# Fitting a helical minibinder to a STAS domain protein

A tryptophan stands out on one helix of the target, a STAS domain-containing protein from Acidobacteriaceae. It has a proline beside it and a tyrosine a turn away, and a 93-residue minibinder lays its first two helices across this patch. Every structure and binding effect described here is computed, not measured.

Target sequence: MLRITVDENPETVVIKLEGRVAGPWAVELGRLWEEKAPVVAKKKLAIDLRETTFADAGGMRVLKTIYSQTGAALLTGTPWTEYLAEEVARKNEQQTELEG

Starting binder: MSEEEKKLIKEALEKLEKMVEAIKAGAYTEEYELNQEKTFAARLSYFLGRLIIRKTGDKELERELNKIYLKFKETGEIKYVEEIIELLKKRLA

Predicted starting complex, target first:
Amino acid sequence: MLRITVDENPETVVIKLEGRVAGPWAVELGRLWEEKAPVVAKKKLAIDLRETTFADAGGMRVLKTIYSQTGAALLTGTPWTEYLAEEVARKNEQQTELEG
Amino acid sequence: MSEEEKKLIKEALEKLEKMVEAIKAGAYTEEYELNQEKTFAARLSYFLGRLIIRKTGDKELERELNKIYLKFKETGEIKYVEEIIELLKKRLA
């Protein structure tokens, strides 16, 4: 289950994610983003990852899409969420990532 | 490394274990999807290992982690992610 909360302030939008960014919930996040993107384009975006409990590759693709379109700030608080944010922001699509 | 830091890393390892369980149970039936999930799990295992190394300076852990991770990169076998998990759990014990 994923709870998606959108908190709109005059200068910023925060998308808070609680639970599993995976499977059908990742699809729902993608649909929500398609709806919200025009409004968010005029504001700064943050994605609050601190309450995410799981993500799969599909959920990661949605998060990467949002990040690539907006440069969103990624809010973290644990090693799990730090990894998630690092992976979302990863720009290298090819082999050079692996040089450790 | 503080006990709170260890606890948070152990919680991340629990999430990693669940990812590995799903992979082994056949949750991902298409080859492309399966390989992406294995890579995601492997990267998480390596990230957690590097975090421990950074906080402790443990050079032996670094050598062991890199050796196992290379085997994963050469083979794509989930068992090497499991080996990394066990390595990290032993270090955090």

Each variant makes one or more swaps in the working design, which is the best binder so far.

## Variant 1: p.Glu37Ala

Binder Glu37, on helix 2, hydrogen-bonds to the backbone of target Ala57 and lies against Asp56, another acid. Is p.Glu37Ala likely to reinforce the interaction?

Prediction: Yes, greatly, and this becomes the working design. Ala37 keeps no lasting contact. Binder Phe40 gains contact with target Trp80, while binder Gln36 loses its hydrogen bond to target Arg61. In this arrangement, relief from charge repulsion probably outweighs the lost bonds.

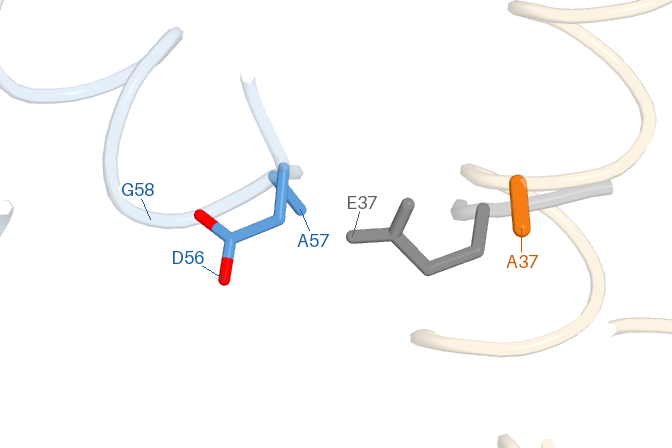
The p.Glu37Ala swap, with the old side chain gray, the new one orange, and target Asp56, Ala57 and Gly58 blue. In every panel, a dashed line is a polar contact in that particular model; the text goes by what most predictions agree on, which may be fewer bonds.

## Variant 2: p.Leu44Ser and p.Phe47Arg

On binder helix 2, Leu44 rests against target Trp80 and Tyr83, and Phe47 against target Glu82, Tyr83 and Glu86. Should p.Leu44Ser and p.Phe47Arg go into affinity maturation?

Prediction: No; together they seem to undermine binding severely. The binder cannot be placed reliably. Both swaps remove hydrophobic cover from target Tyr83, a plausible cause, though their effects cannot be separated.

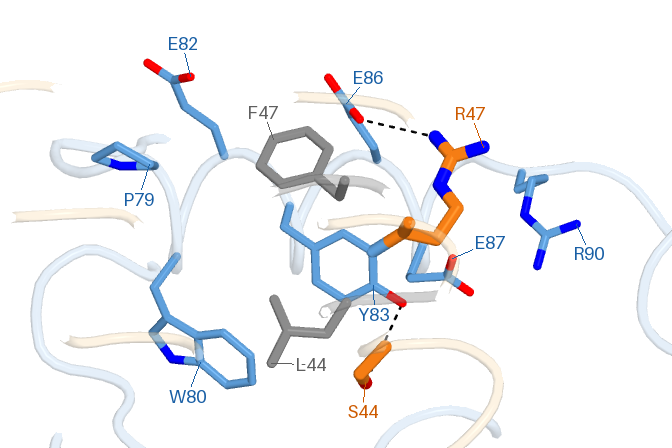
The p.Leu44Ser and p.Phe47Arg swaps with target Trp80, Glu82, Tyr83 and Glu86.

## Variant 3: p.Met19Ile

Binder Met19 reaches from helix 1 to target Phe54 and Trp80. Does p.Met19Ile weaken or strengthen the association?

Prediction: It weakens it greatly. Ile19 still meets target Phe54 but misses Trp80, the binder shifts, and its Lys15 loses a hydrogen bond to the backbone of target Thr53. Shorter, branched isoleucine apparently cannot span the rings as flexible methionine does.

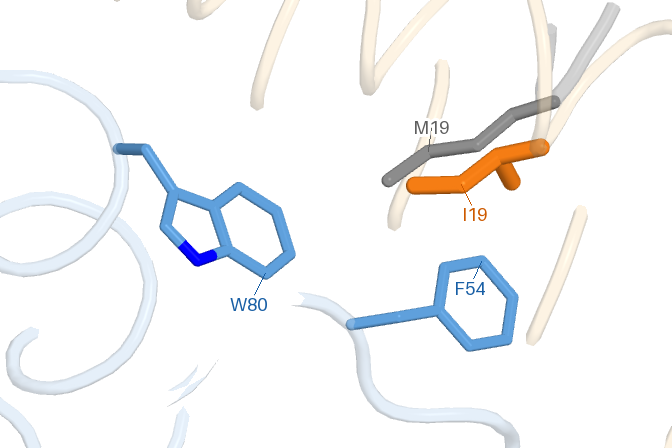
The p.Met19Ile swap with target Phe54 and Trp80.

## Variant 4: p.Leu8Ile and p.Arg43Thr

Binder Leu8, on helix 1, touches target Pro79. Binder Arg43, on helix 2, forms a salt bridge with target Glu87 and lies against Tyr83 and the like-charged Arg90. How does p.Leu8Ile with p.Arg43Thr stack up against the working design?

Prediction: Far behind on binding, with no dependable bound arrangement. Threonine is probably too short for the salt bridge, but altered branching at position 8 may also contribute.

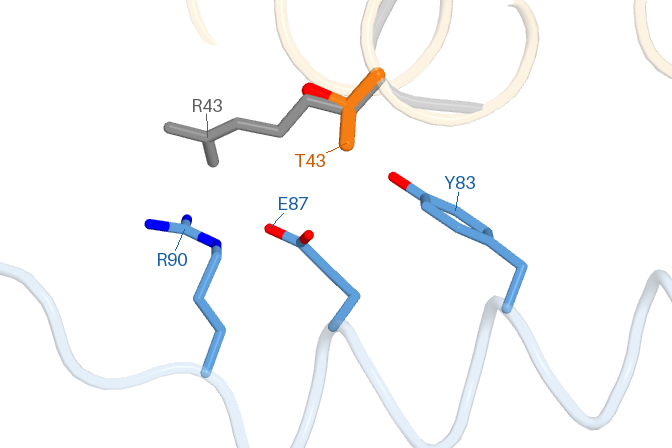
The p.Arg43Thr swap laid onto the earlier pose, with target Tyr83, Glu87 and Arg90.

## Variant 5: p.Arg43Tyr

Binder Arg43 has both an opposite charge, target Glu87, and a like charge, target Arg90, nearby. Is p.Arg43Tyr likely to reinforce the interaction?

Prediction: No, it is likely badly undermined, and the binder's placement becomes uncertain. A neutral ring removes attraction and repulsion alike, which suggests that the salt bridge is worth more than the repulsion costs. Tyrosine's rigid bulk could also interfere.

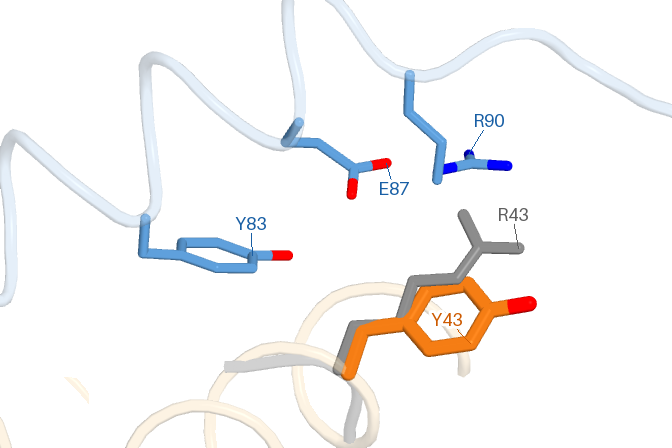
The p.Arg43Tyr swap laid onto the earlier pose, with target Tyr83, Glu87 and Arg90.

## Variant 6: p.Phe47Ile

The ring of binder Phe47 lies across target Glu82, Tyr83 and Glu86. Should p.Phe47Ile go into affinity maturation?

Prediction: No; it seems to cut binding sharply. No trustworthy complex emerges. Isoleucine is also hydrophobic, so this spot probably needs the reach and flat face of the ring.

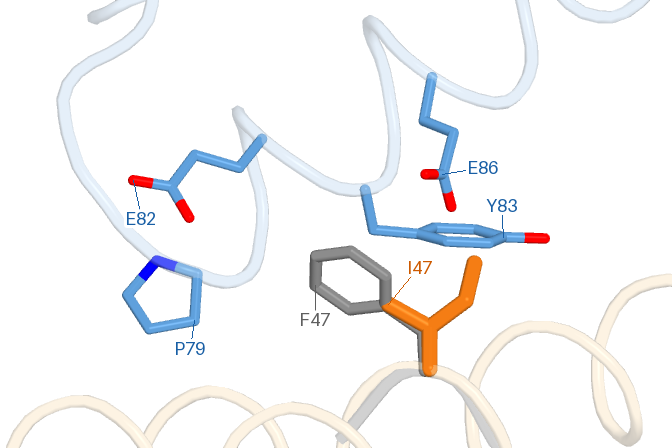
The p.Phe47Ile swap laid onto the earlier pose, with target Pro79, Glu82, Tyr83 and Glu86.

## Variant 7: p.Met19Arg and p.Leu51Thr

Binder Met19 spans target Phe54 and Trp80, while binder Leu51, on helix 2, covers target Pro79. Does p.Met19Arg with p.Leu51Thr weaken or strengthen the association?

Prediction: The pair weakens it greatly, leaving the bound geometry unresolved. Burying a charge at position 19 could be costly, as could shrinking the nonpolar surface at 51; neither is tested alone.

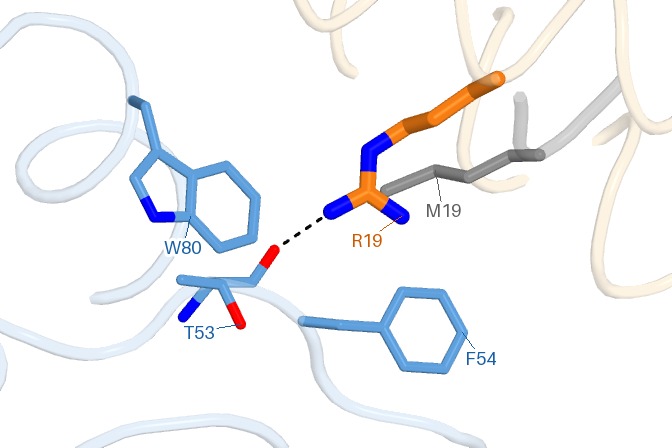
The p.Met19Arg swap with target Thr53, Phe54 and Trp80.

## Variant 8: p.Leu44Arg

Binder Leu44 nestles against target Trp80 and Tyr83. How does p.Leu44Arg compare with the working design on binding?

Prediction: It falls far behind, and the binder finds no reliable seat. A long, charged side chain probably fits poorly here and sheds water without gaining a compensating partner.

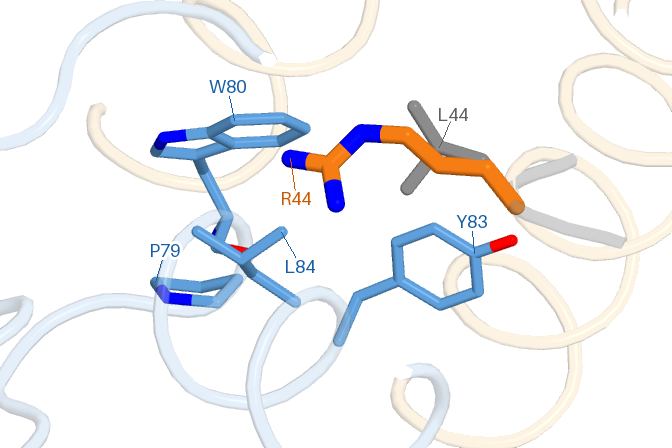
The p.Leu44Arg swap laid onto the earlier pose, with target Pro79, Trp80, Tyr83 and Leu84.

## Variant 9: p.Glu62Lys

Binder Glu62, on helix 3, has no persistent contact with the target. Is p.Glu62Lys likely to reinforce the interaction?

Prediction: Yes, likely reinforced, and the swap joins p.Glu37Ala in the working design. Lys62 only grazes target Glu99, but binder Arg50 gains a salt bridge with target Glu86. The charge reversal may suit this acidic region of the target, acting mostly at a distance.

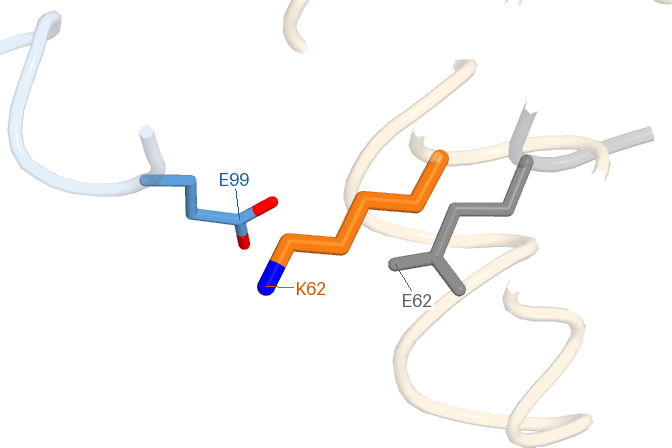
The p.Glu62Lys swap with target Glu99.

## Variant 10: p.Phe40Trp and p.Leu44His

Binder Phe40, on helix 2, touches target Met60, Trp80 and Tyr83, and its backbone hydrogen-bonds to that tyrosine. Binder Leu44 shares the same rings. Should p.Phe40Trp and p.Leu44His go into affinity maturation?

Prediction: No; binding seems to suffer heavily, and no clear binding mode remains. Tryptophan may crowd the site while histidine adds unwelcome polarity, but this pair cannot apportion the blame.

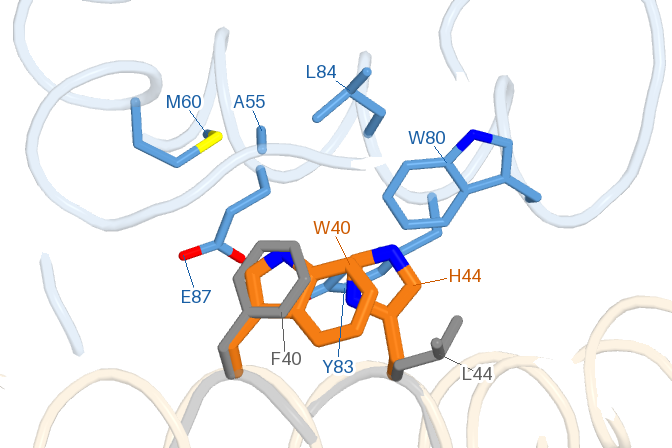
The p.Phe40Trp and p.Leu44His swaps laid onto the earlier pose, with target Met60, Trp80 and Tyr83.

## Variant 11: p.Arg50Pro

Binder Arg50, within helix 2, pairs with target Glu86. Does p.Arg50Pro weaken or strengthen the association?

Prediction: It weakens it severely, and the complex cannot be modelled with confidence. Proline cannot form the salt bridge and, lacking a backbone amide hydrogen, may also distort the helix that carries much of the interface.

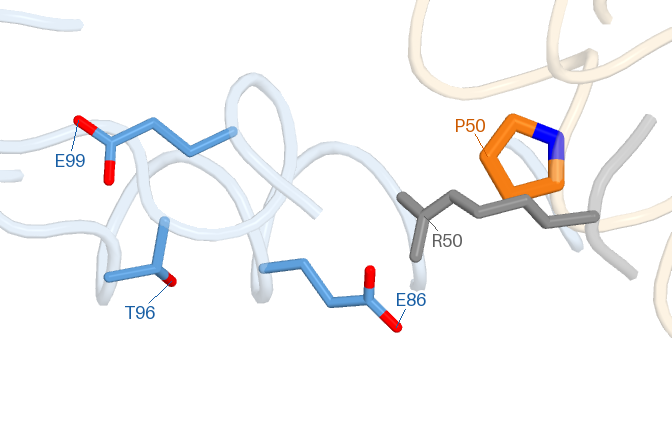
The p.Arg50Pro swap with target Glu86, Thr96 and Glu99.

## Variant 12: p.Leu44Trp

Binder Leu44 has aromatic neighbours in target Trp80 and Tyr83. How does p.Leu44Trp stack up against the working design on binding?

Prediction: Far behind. Trp44 touches the same rings, but binder Met19 loses its hold on target Phe54 and Trp80. The larger side chain seems to keep its own contacts at the expense of packing nearby.

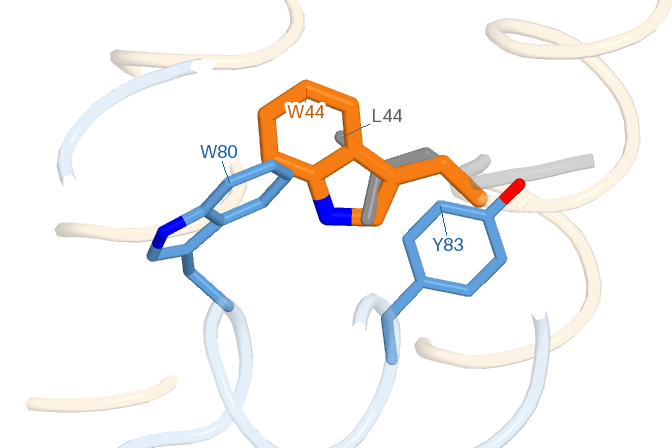
The p.Leu44Trp swap with target Trp80 and Tyr83.

## Variant 13: p.Ala12Phe

Binder Ala12, on helix 1, sits against target Trp80. Is p.Ala12Phe likely to reinforce the interaction?

Prediction: No, it is likely greatly undermined, with no convincing fit to the target. Where a methyl group already reaches the tryptophan, a phenyl ring probably has no room.

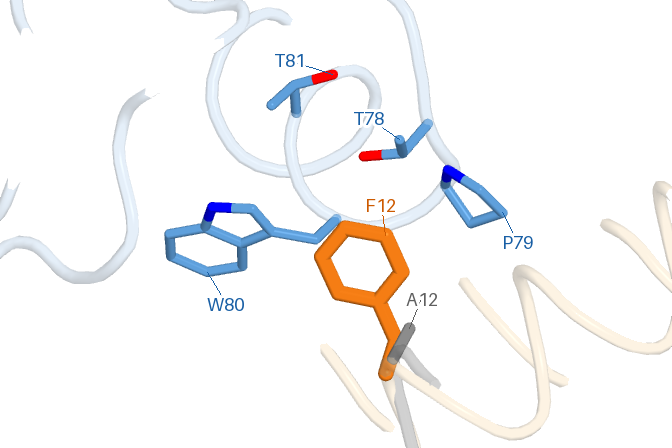
The p.Ala12Phe swap laid onto the earlier pose, with target Thr78, Pro79, Trp80 and Thr81.

## Variant 14: p.Leu44His

Binder Leu44 offers target Trp80 and Tyr83 a purely nonpolar side chain. Should p.Leu44His alone go into affinity maturation?

Prediction: No; it seems to undermine binding severely, even with binder Phe40 intact. The binder's position is again uncertain. A flat, polar imidazole is probably a poor substitute for leucine in both shape and chemistry.

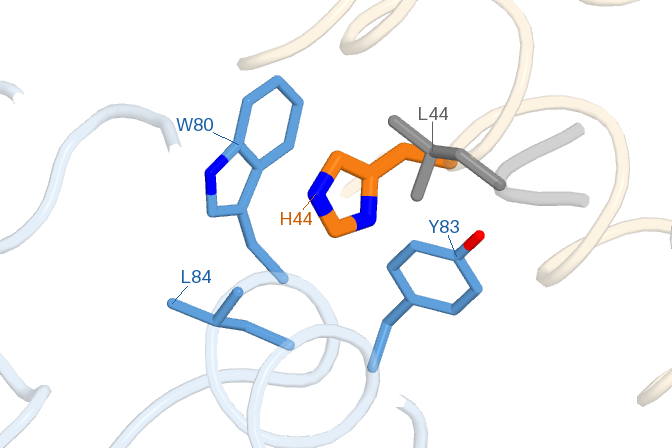
The p.Leu44His swap with target Trp80, Tyr83 and Leu84.

## Variant 15: p.Leu44Gln and p.Phe47Asn

Binder Leu44 and Phe47, a helical turn apart, both press on target Tyr83. Does p.Leu44Gln with p.Phe47Asn weaken or strengthen the association?

Prediction: The pair weakens it greatly, and no well-defined complex results. Amides need hydrogen-bond partners when buried, so they probably cannot replace this hydrophobic packing. Their separate effects are unknown.

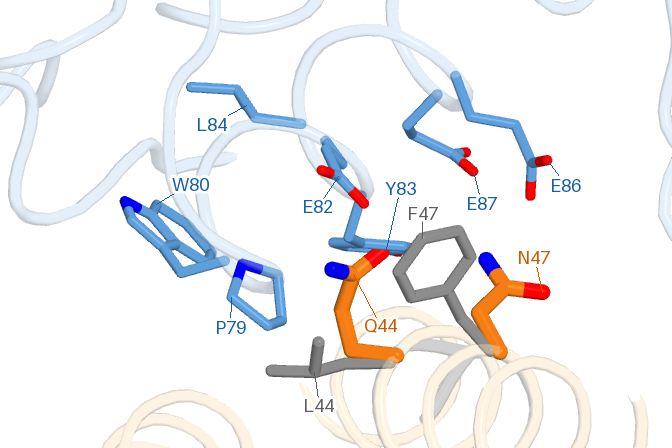
The p.Leu44Gln and p.Phe47Asn swaps laid onto the earlier pose, with target Trp80, Glu82, Tyr83 and Glu86.

## Variant 16: p.Arg50Glu

Binder Arg50 supplies the positive half of a salt bridge with target Glu86. How does p.Arg50Glu compare with the working design on binding?

Prediction: It trails by a wide margin. Glu50 holds no stable contact and the binder shifts, with its Lys15 now lying against target Thr53. Glutamate is comfortable in helices, so the likely cause is attraction to target Glu86 turning into repulsion.

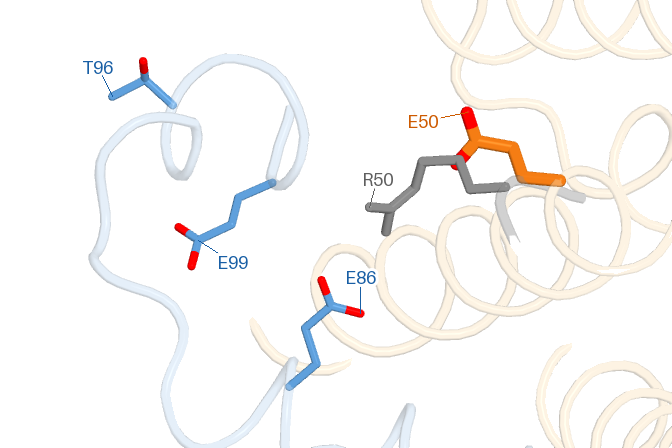
The p.Arg50Glu swap with target Glu86, Thr96 and Glu99.

## Variant 17: p.Gln36Asp and p.Ala37Glu

On binder helix 2, Gln36 only brushes target Ala57, and Ala37 has no regular partner. Is p.Gln36Asp with p.Ala37Glu likely to reinforce the interaction?

Prediction: Yes, likely reinforced, and both swaps enter the working design. Asp36 takes up the original role of Glu37, hydrogen-bonding to the backbone of target Ala57 despite lying against Asp56. The restored Glu37 now forms a salt bridge with target Arg20 and touches Phe54.

Binder Phe40 trades target Met60 for Phe54 and Leu84 and loses its backbone hydrogen bond to Tyr83, while binder Lys15 loses its bond to target Thr53. Glutamate at 37 probably suits this arrangement because it has a positive partner, although neither swap can be credited alone.

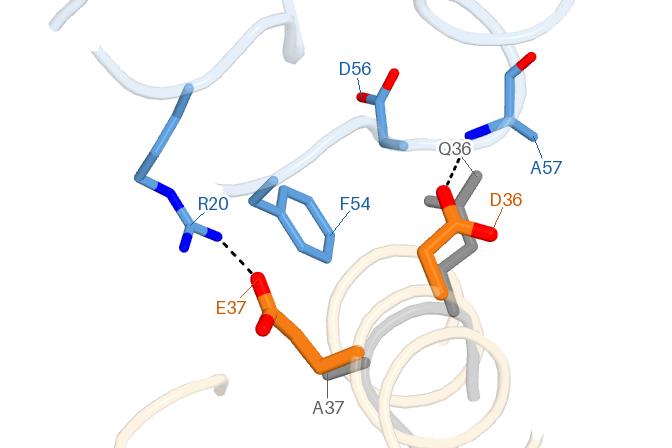
The p.Gln36Asp and p.Ala37Glu swaps, with the old binder laid onto the new pose beside target Arg20, Phe54, Asp56 and Ala57.

## Variant 18: p.Leu16Tyr and p.Phe47Thr

Binder Leu16, on helix 1, just reaches target Trp80, while binder Phe47 covers target Glu82, Tyr83 and Glu86. Should p.Leu16Tyr and p.Phe47Thr go into affinity maturation?

Prediction: No; binding seems far weaker, and the binder has no dependable placement. Losing the ring at 47 could be enough, as p.Phe47Ile suggests, though tyrosine at 16 might add crowding.

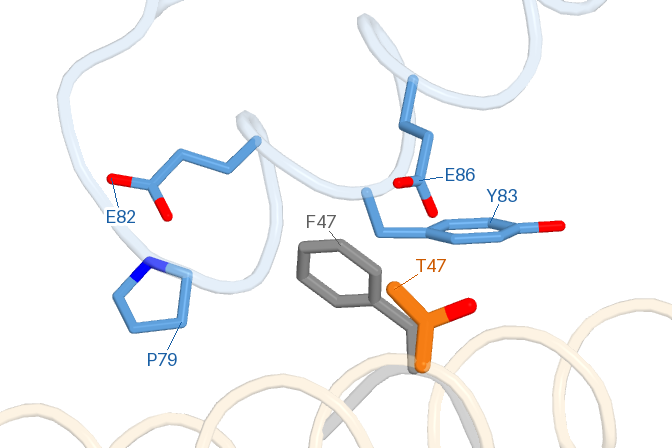
The p.Phe47Thr swap laid onto the earlier pose, with target Pro79, Glu82, Tyr83 and Glu86.

## What this target wants from a binder

Variant 17 is the best design overall, with predicted binding far better than that of the starting binder. Because position 37 returns to glutamate, its net changes are p.Gln36Asp and p.Glu62Lys.

Final binder: MSEEEKKLIKEALEKLEKMVEAIKAGAYTEEYELNDEKTFAARLSYFLGRLIIRKTGDKELKRELNKIYLKFKETGEIKYVEEIIELLKKRLA

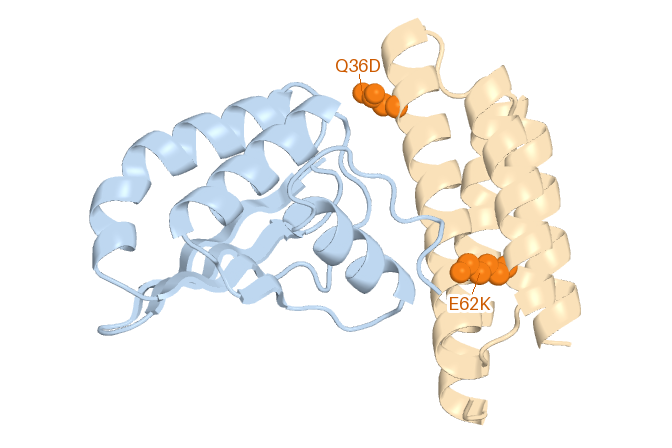
The whole final complex, with the target pale blue, the binder pale orange, and side chains that differ from the start as orange spheres.

The predictions favor a closely fitted hydrophobic surface around target Trp80 and Tyr83. On the binder, that means small Ala12, flexible Met19, medium-sized aliphatic Leu44 and aromatic Phe47. Binder Phe40 joins this cluster and Leu8, Leu48 and Leu51 cover target Pro79, though none of these is tested alone.

Around that core, the predictions favor complementary charges: binder Arg43 and Arg50 for target Glu87 and Glu86, and binder Lys62 near target Glu99. They also favor binder Asp36 and Glu37 as a pair, reaching the target's Ala57 backbone and Arg20. Binder Tyr46 and Lys73 engage target Glu97 in the final model, but their contribution is untested.

The changes to avoid, by these predictions, are extra bulk at binder positions 12 and 44, polarity at 44, shorter branched side chains at 19 and 47, and the loss of either arginine at 43 or 50.